The target was a STAS/SEC14 domain-containing protein from Thalassotalea, or possibly one domain of it. The site addressed by the nanobody lay across a set of β-strands and the neighboring loops and helix, a surface of mixed polar and nonpolar side chains.

Target sequence: MLNVTLQPNYGVVIFELDGQLSVQDFIHAAHKIDPYIDHAGGLKGGLVCVLGWPVWESFAAFSQHLAFIRNHHHHMAKVAIVSNSTSFKLFAPIYGTSLQCQIKCFAIDAIESGKDWILAD

Starting nanobody sequence: EVQLVESGGGLVQPGGSLTLSCAASGFTFSDYNMAWYRQAPGKKRELVAFISIAGNAYYMDSVKGRFTISRDNAKNSVYLQMNSLRAEDTAVYYCAARPNLYLPWSWGQGTLVTVSS

Modelled complex:
């Protein structure tokens, strides 16, 4: 399950990766944020909360996740990744590519620091 | 309005066990992340255990293997099973809830756990 919360007043999107991830999860995420990106020219930042081991429902879901990252990373100035330490290494192939945004990792008990870092100028 | 009521605190000997309960009301419980925090005298409130909407659990290192967080969406309740209790586990334990990790926690009133020989 991918929960997406758009905060348009702040230009911030929150992604919560919790449980199995489907192709539809990423289609819904794109539908939710793309109109804002098109109108506003981008996002100030994204908070990516990894609440469980990423389990893709199918190879198609994994491919859609990679496509989502490729299509959206340059529309976010900052990306805060919040996870336990073991999750960082597992997301490296997804988020460890050369991205055109600032990326900073935070432990699960440092979520407020991630929020503060995104909102700082 | 979010309402959280903790129970199950008390006095227990080192090596003993306790189960904390948190009854929730005023919100759709199954849509909220839940956590237990604790605060010892003179210390900052610290995360003890977290359970996501989907049931994924995380623990601070000092309680791993001793404590278990669980949720029962049918009873609108979250639990903390505390085993092999130590004197350093003495604290006021707080139930916390939030619908996503961007919003601030809502807090219960706390329940005192005292581990004393």
């Amino acid at each position: 399950m991918l929960n997406v919360t758009l905060q348009p007043n702040y230009g911030v999107v929150i992604f919560e990766l919790d449980g199995q991830l489907s192709v539809q999860d990423f289609i819904h995420a794109a539908h939710k944020i793309d109109p804002y990106i098109d109108h506003a020219g981008g996002l100030k930042g994204g908070l990516v909360c990894v609440l469980g081991w990423p389990v893709w429902e199918s190879f198609a879901a994994f491919s859609q996740h990679l496509a989502f990252i490729r299509n959206h990373h340059h529309h976010m100035a900052k990306v805060a990744i919040v996870s336990n330490s073991t999750s960082f290494k597992l997301f490296a192939p997804i988020y460890g590519t050369s991205l055109q945004c600032q990326i900073k990792c935070f432990a699960i008990d440092a979520i407020e620091s991630g929020k503060d870092w995104i909102l700082a100028d | 309005e979010v309402q959280l009521v903790e129970s199950g605190g008390g006095l227990v000997q080192p090596g003993g066990s306790l189960t904390l309960s948190c009854a929730a009301s005023g919100f759709t419980f199954s849509d909220y992340n839940m956590a237990w925090y604790r605060q010892a005298p003179g210390k900052k409130r610290e995360l003890v255990a977290f359970i996501s909407i989907a049931g994924n659990a995380y623990y601070m290192d000092s309680v791993k293997g001793r404590f278990t967080i669980s949720r029962d969406n049918a009873k609108n309740s979250v639990y903390l099973q505390m085993n092999s209790l130590r004197a350093e586990d003495t604290a006021v334990y707080y139930c916390a809830a939030r619908p996503n990790l961007y919003l601030p926690w809502s807090w219960g009133q706390g329940t005192l756990v005292t581990v004393s020989s």

All structures and binding outcomes described here were predicted, and none was measured. Residues are numbered sequentially along each chain, without an antibody numbering scheme.

At the start, the binder's CDR2 gathered around target Asp18, hydrogen bonding to it through Ser52, Asn56 and the backbone of Ile53 and Ala54. Target Leu51 lay against binder Phe50, Ser52, Asn56 and Tyr58, and framework Leu47 met target Asp109. From CDR3, Leu101 contacted target Cys49, Leu51 and Ile111, while Tyr102 reached Gln7, Ile14 and Lys115. Each step made one substitution in the incumbent, the best design up to that point.

The first step was A54S in CDR2, where Ala54 rested against target Asp18 and bonded to it through the backbone. Predicted binding was essentially unchanged, and alanine stayed. Serine preserved both interactions and added a side-chain hydrogen bond to Asp18. That bond may only have repaid the cost of taking the hydroxyl out of water.

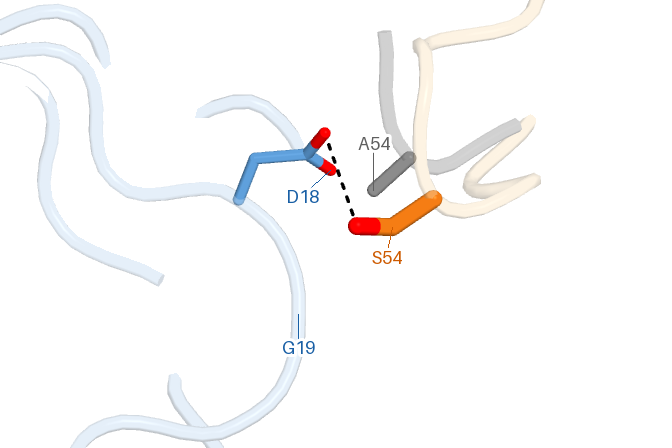
A54S beside target Asp18 and Gly19, with the old side chain in gray, the new one in orange and target residues in blue. Each close-up shows one of several predicted models, with close polar atoms joined by dashes; some don't hold up in repeat predictions, and the text doesn't count them.

N56K replaced a binder asparagine that hydrogen bonded to target Asp18 and lay against Leu51 and Gly52. The substitution was computed to be unfavorable and was dropped. The variant could not be placed reliably on the target, so its contacts were unknown. Although lysine complements aspartate in charge, its long chain probably could not reproduce the close fit of the short amide.

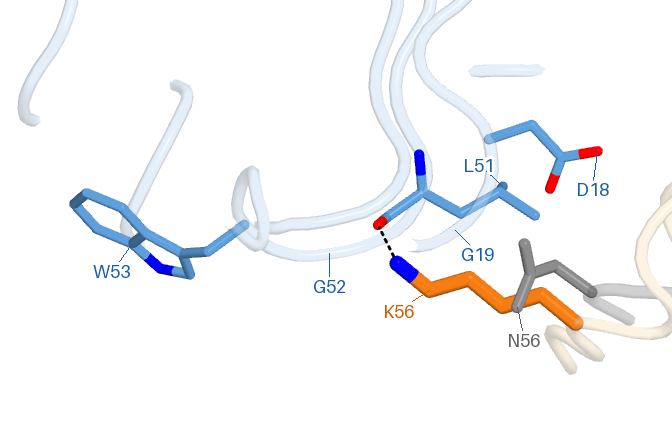
N56K, shown with target Asp18, Leu51 and Gly52.

In CDR1, N33H changed an asparagine that only grazed target Glu16 and Leu51. Predicted affinity increased, and the variant became the incumbent. His33 formed a hydrogen bond to Glu16, suggesting that the longer reach of the imidazole closed a gap that asparagine had left open.

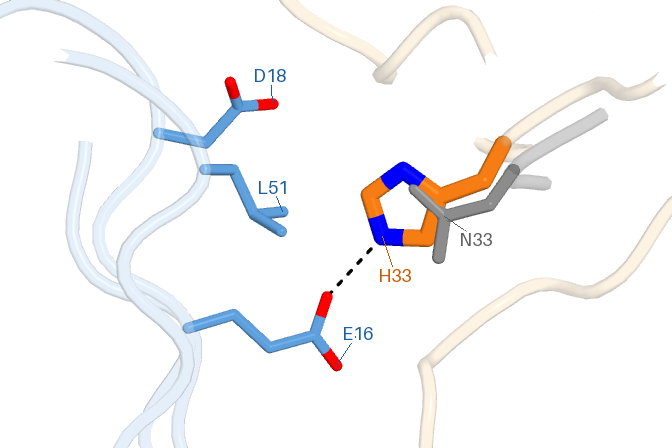
N33H near target Glu16, Asp18 and Leu51.

Y58F removed the hydroxyl from CDR2 Tyr58, which in the new incumbent leaned on target Ile108. The change was predicted to be tolerated, without a gain, and was not adopted. Phe58 touched target Leu51 and Asn84 as well as Ile108. The hydroxyl appeared to contribute little here, even though Tyr58 had bonded to the target backbone at Leu51 and Gly52 in the starting model.

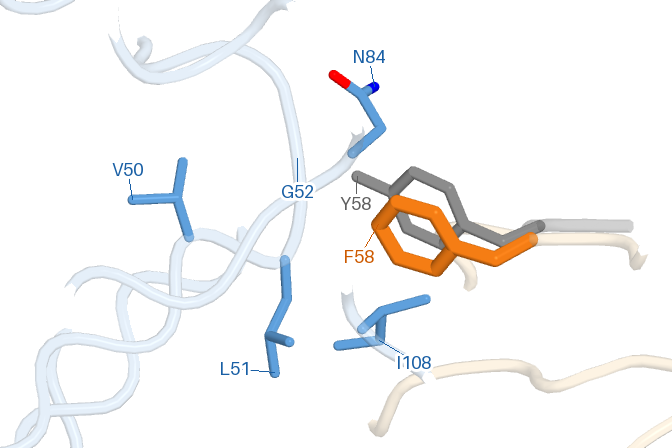
Y58F among target Leu51, Asn84 and Ile108.

A54G took away the methyl group of binder Ala54, still seated against target Asp18. The computed effect was neutral, and the incumbent stood. Glycine gave up the packing contact but retained the backbone hydrogen bond. Since alanine, serine and glycine fared alike, the main chain seemed to be the working part of this position.

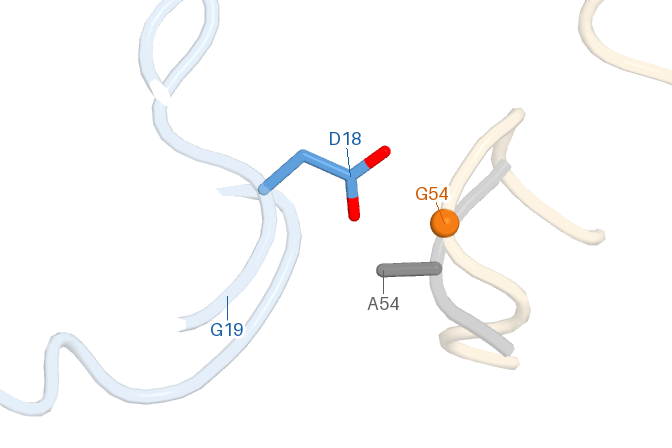
A54G next to target Asp18 and Gly19.

The next step, N100R, altered a CDR3 asparagine that made only faint contact with target Thr5 and Glu16. It was predicted to be advantageous and was carried forward with His33. Arg100 lay against target Asn3 and hydrogen bonded to it, plausibly because its length brought a new partner within reach.

Other contacts shifted too and may have contributed. Binder Asn56 gained a hydrogen bond to the backbone of target Leu51, and binder Leu101 lost contact with target Ile111. Binder Tyr102 exchanged its packing with target Gln7 and its backbone bond to Lys115 for packing and a hydrogen bond at Thr5.

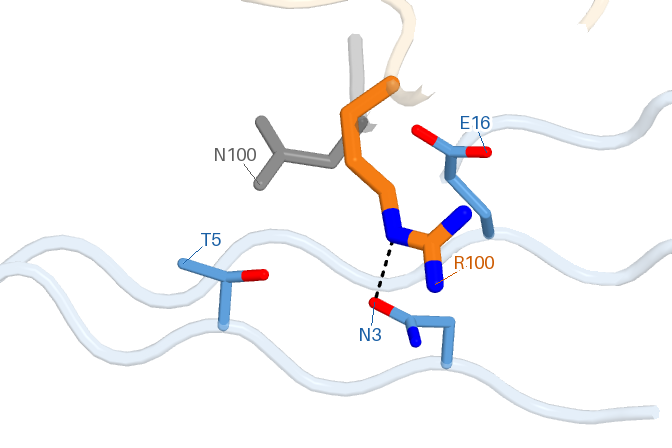
N100R with target Asn3, Thr5 and Glu16.

L101K changed the adjacent binder leucine, which now sat against target Glu16, Cys49 and Leu51 and made a backbone hydrogen bond to Glu16. Predicted binding was far weaker, so leucine remained. No dependable model of the complex emerged. A likely difficulty was the cost of burying a charged amine beside the nonpolar side chains of Cys49 and Leu51.

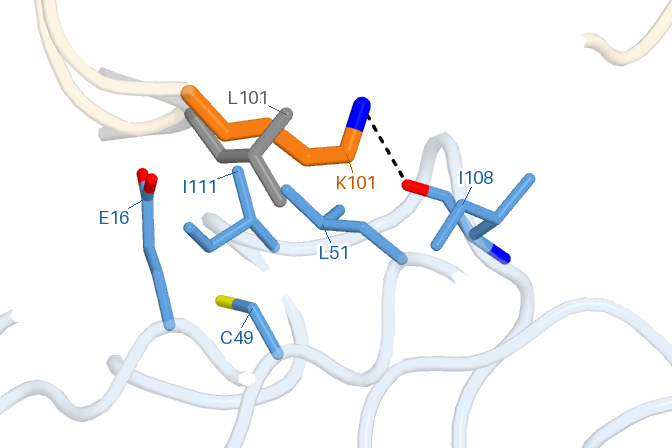
L101K, shown with target Glu16, Cys49 and Leu51.

Y102I replaced the CDR3 tyrosine that hydrogen bonded to target Thr5 and contacted both Thr5 and Ile14. The substitution was computed to be favorable, and Ile102 joined His33 and Arg100 in the incumbent. Isoleucine left Thr5 and settled against target Ile14 and Ile111. A compact aliphatic group apparently suited these isoleucines well enough to outweigh the lost hydrogen bond.

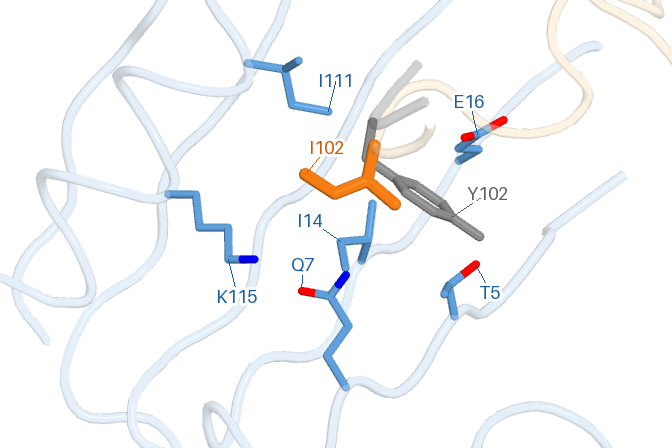
Y102I among target Thr5, Ile14 and Ile111.

I102K then put lysine in place of that isoleucine, the binder's contact with target Ile14 and Ile111. A large predicted loss followed, and Ile102 was retained. Lys102 touched target Thr5 and Ile14 but no longer Ile111. Its methylene groups could still pack, but its charge was probably ill suited to a patch that had accommodated tyrosine and favored isoleucine.

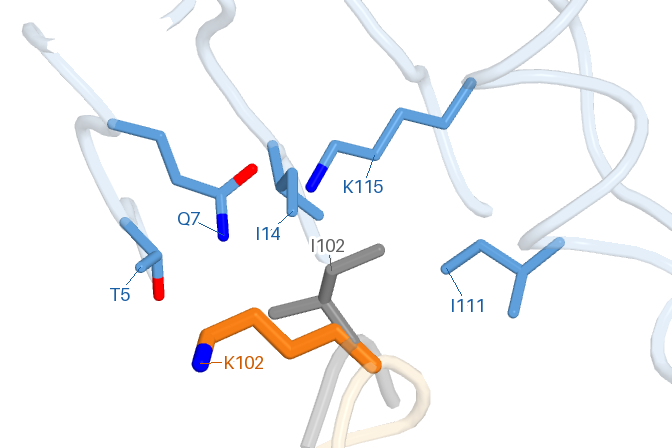
I102K beside target Thr5, Ile14 and Ile111.

Y58M exchanged the ring of binder Tyr58, which by now rested on target Asn84, for a flexible thioether chain. Predicted affinity held about level, and tyrosine stayed. Met58 contacted target Leu51 and Ile108 instead, which suggested that an aromatic ring was dispensable and that one set of packing partners could stand in for another.

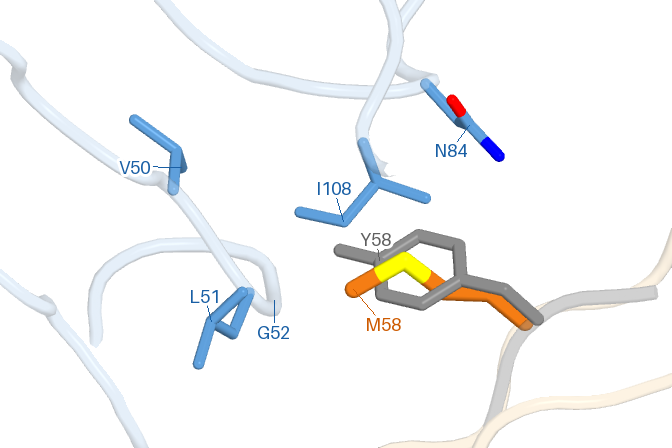
Y58M with target Leu51, Asn84 and Ile108.

S52F introduced phenylalanine where the CDR2 serine hydrogen bonded to target Asp18 and touched Leu51. It was predicted to be severely damaging and was discarded. The variant's position on the target was too uncertain for its contacts to be read. Phenylalanine has no hydroxyl to offer Asp18, and its bulk may also have pushed the neighboring CDR2 donors away from the carboxylate.

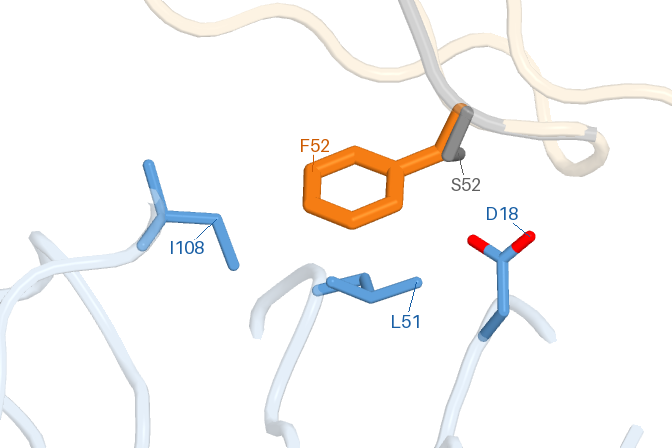
S52F laid onto the earlier design's pose, with target Asp18, Leu51 and Ile108.

L101N substituted an amide of similar size for the binder leucine lying against target Glu16, Cys49 and Leu51. Predicted affinity decreased sharply, leaving the incumbent in place. Asn101 merely brushed target Asn3, Thr5 and Glu16, and the backbone bond to Glu16 was gone. Binder Arg100 also lost its hydrogen bond to target Asn3, and binder Ser52 its contact with target Leu51. New packing of binder His33 and Phe50 against Leu51, and of binder Leu47 against target Asp109, did not compensate. The spread of these changes suggested that the nonpolar leucine helped to seat the whole interface.

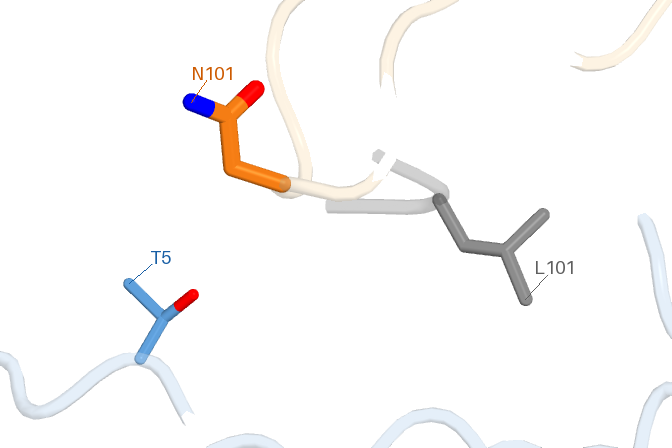
L101N near target Thr5, with the old binder laid onto the new pose.

Y58F was then made again, in an incumbent that now carried Arg100 and Ile102 and whose Tyr58 contacted target Asn84. Predicted binding was about the same, and the substitution was not kept. Phe58 held the Asn84 contact and added target Leu51. The hydroxyl thus seemed unnecessary in either background.

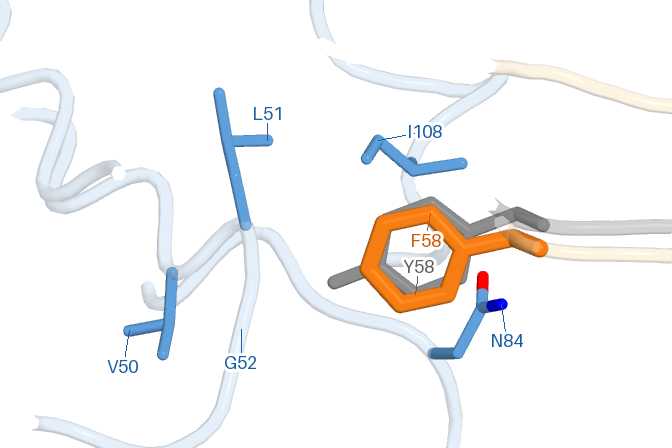
Y58F in the later background, beside target Leu51, Asn84 and Ile108.

With L101Y, an aromatic side chain took the place of the binder leucine that met target Glu16, Cys49 and Leu51. The result was a predicted loss, smaller than with lysine or asparagine, and leucine again stayed. Tyr101 kept those contacts and the backbone bond to Glu16, extended to target Ile108 and Ile111, and hydrogen bonded to the Ile108 backbone. The contacts alone did not explain the loss, although fitting in the larger ring may have carried a cost.

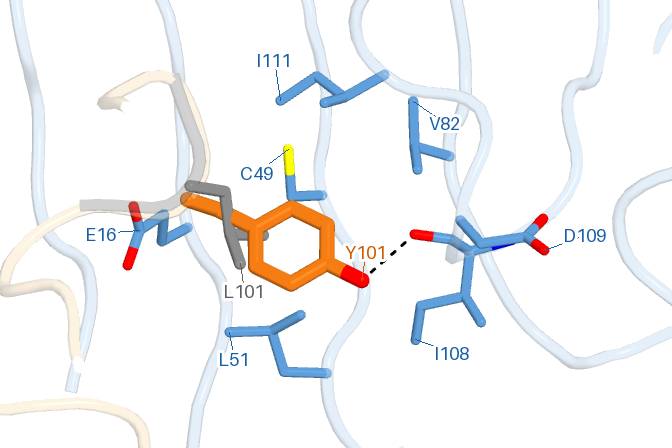
L101Y among target Glu16, Cys49, Leu51, Ile108 and Ile111.

R100G removed the binder side chain that lay along target Asn3 and hydrogen bonded to it. This was computed to be unfavorable, and arginine was retained. Gly100 scarcely reached target Glu16, while binder Ile102 picked up contacts with target Gln7 and Lys115. Losing Asn3 was the simplest explanation, perhaps compounded by a more flexible loop.

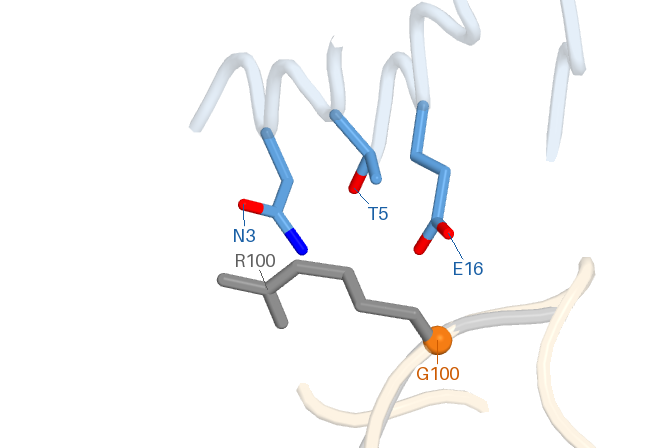
R100G near target Asn3, Thr5 and Glu16.

R100K replaced the same arginine, the partner of target Asn3, with another basic residue. The exchange was predicted to be tolerated but no better, so the incumbent was unchanged. Lys100 packed against target Thr5 and hydrogen bonded there instead. A long, positively charged donor could apparently use either polar residue on this strand.

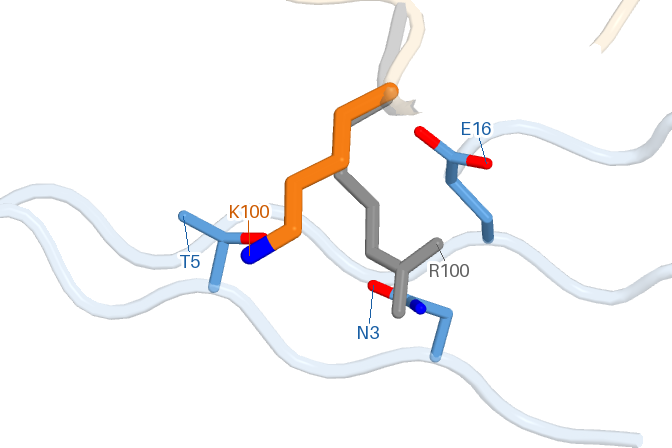
R100K beside target Asn3, Thr5 and Glu16.

R100N restored the starting asparagine where binder Arg100 engaged target Asn3. Predicted binding was weaker, and the reversion was not adopted. Asn100 made only glancing contact with target Asn3, Thr5 and Glu16, and binder Ile102 parted from target Ile111. Taken with glycine and lysine, this pointed to a need for reach, although length and positive charge were never varied separately.

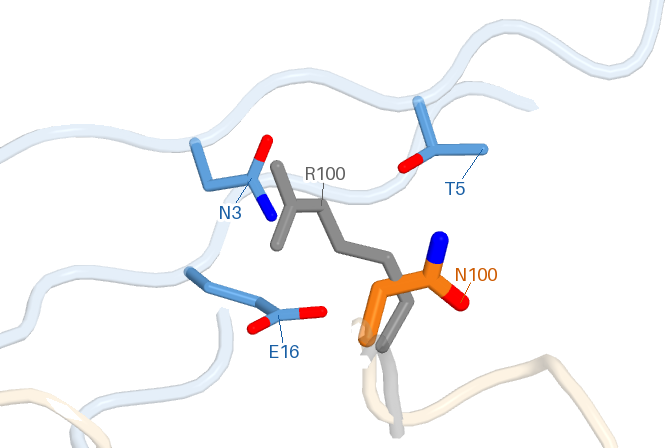
R100N with target Asn3, Thr5 and Glu16.

The best design overall carried N33H, N100R and Y102I. Its predicted binding was far stronger than that of the start, and its interface was modelled with confidence.

Final nanobody sequence: EVQLVESGGGLVQPGGSLTLSCAASGFTFSDYHMAWYRQAPGKKRELVAFISIAGNAYYMDSVKGRFTISRDNAKNSVYLQMNSLRAEDTAVYYCAARPRLILPWSWGQGTLVTVSS

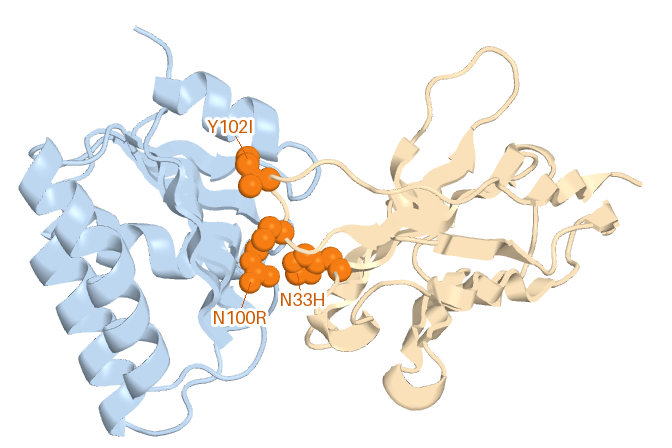
The final complex, with the target in pale blue, the binder in pale orange and the side chains that differ from the start as orange spheres.

The predictions favored a binder that combined well-placed hydrogen bond donors with compact aliphatic packing. Target Asp18 was best served by short polar side chains at binder Ser52 and Asn56, together with the backbone of positions 53 and 54. Target Glu16 was met by binder His33 and the backbone of Leu101, and target Asn3 or Thr5 by a long basic residue, arginine or lysine, at binder position 100. The preferred nonpolar contacts were binder Leu101 against target Cys49 and Leu51, and binder Ile102 against target Ile14 and Ile111. Binder position 54 accepted each small residue tried, and position 58 accepted tyrosine, phenylalanine or methionine.

In the binder, the predictions disfavored a bulky ring at 52, lysine at 56, glycine or asparagine at 100, a charged, polar or larger aromatic residue at 101, and lysine at 102. Extra contacts did not by themselves raise predicted affinity, which appeared to depend more on matching the size and polarity of each side chain to the surface it faced.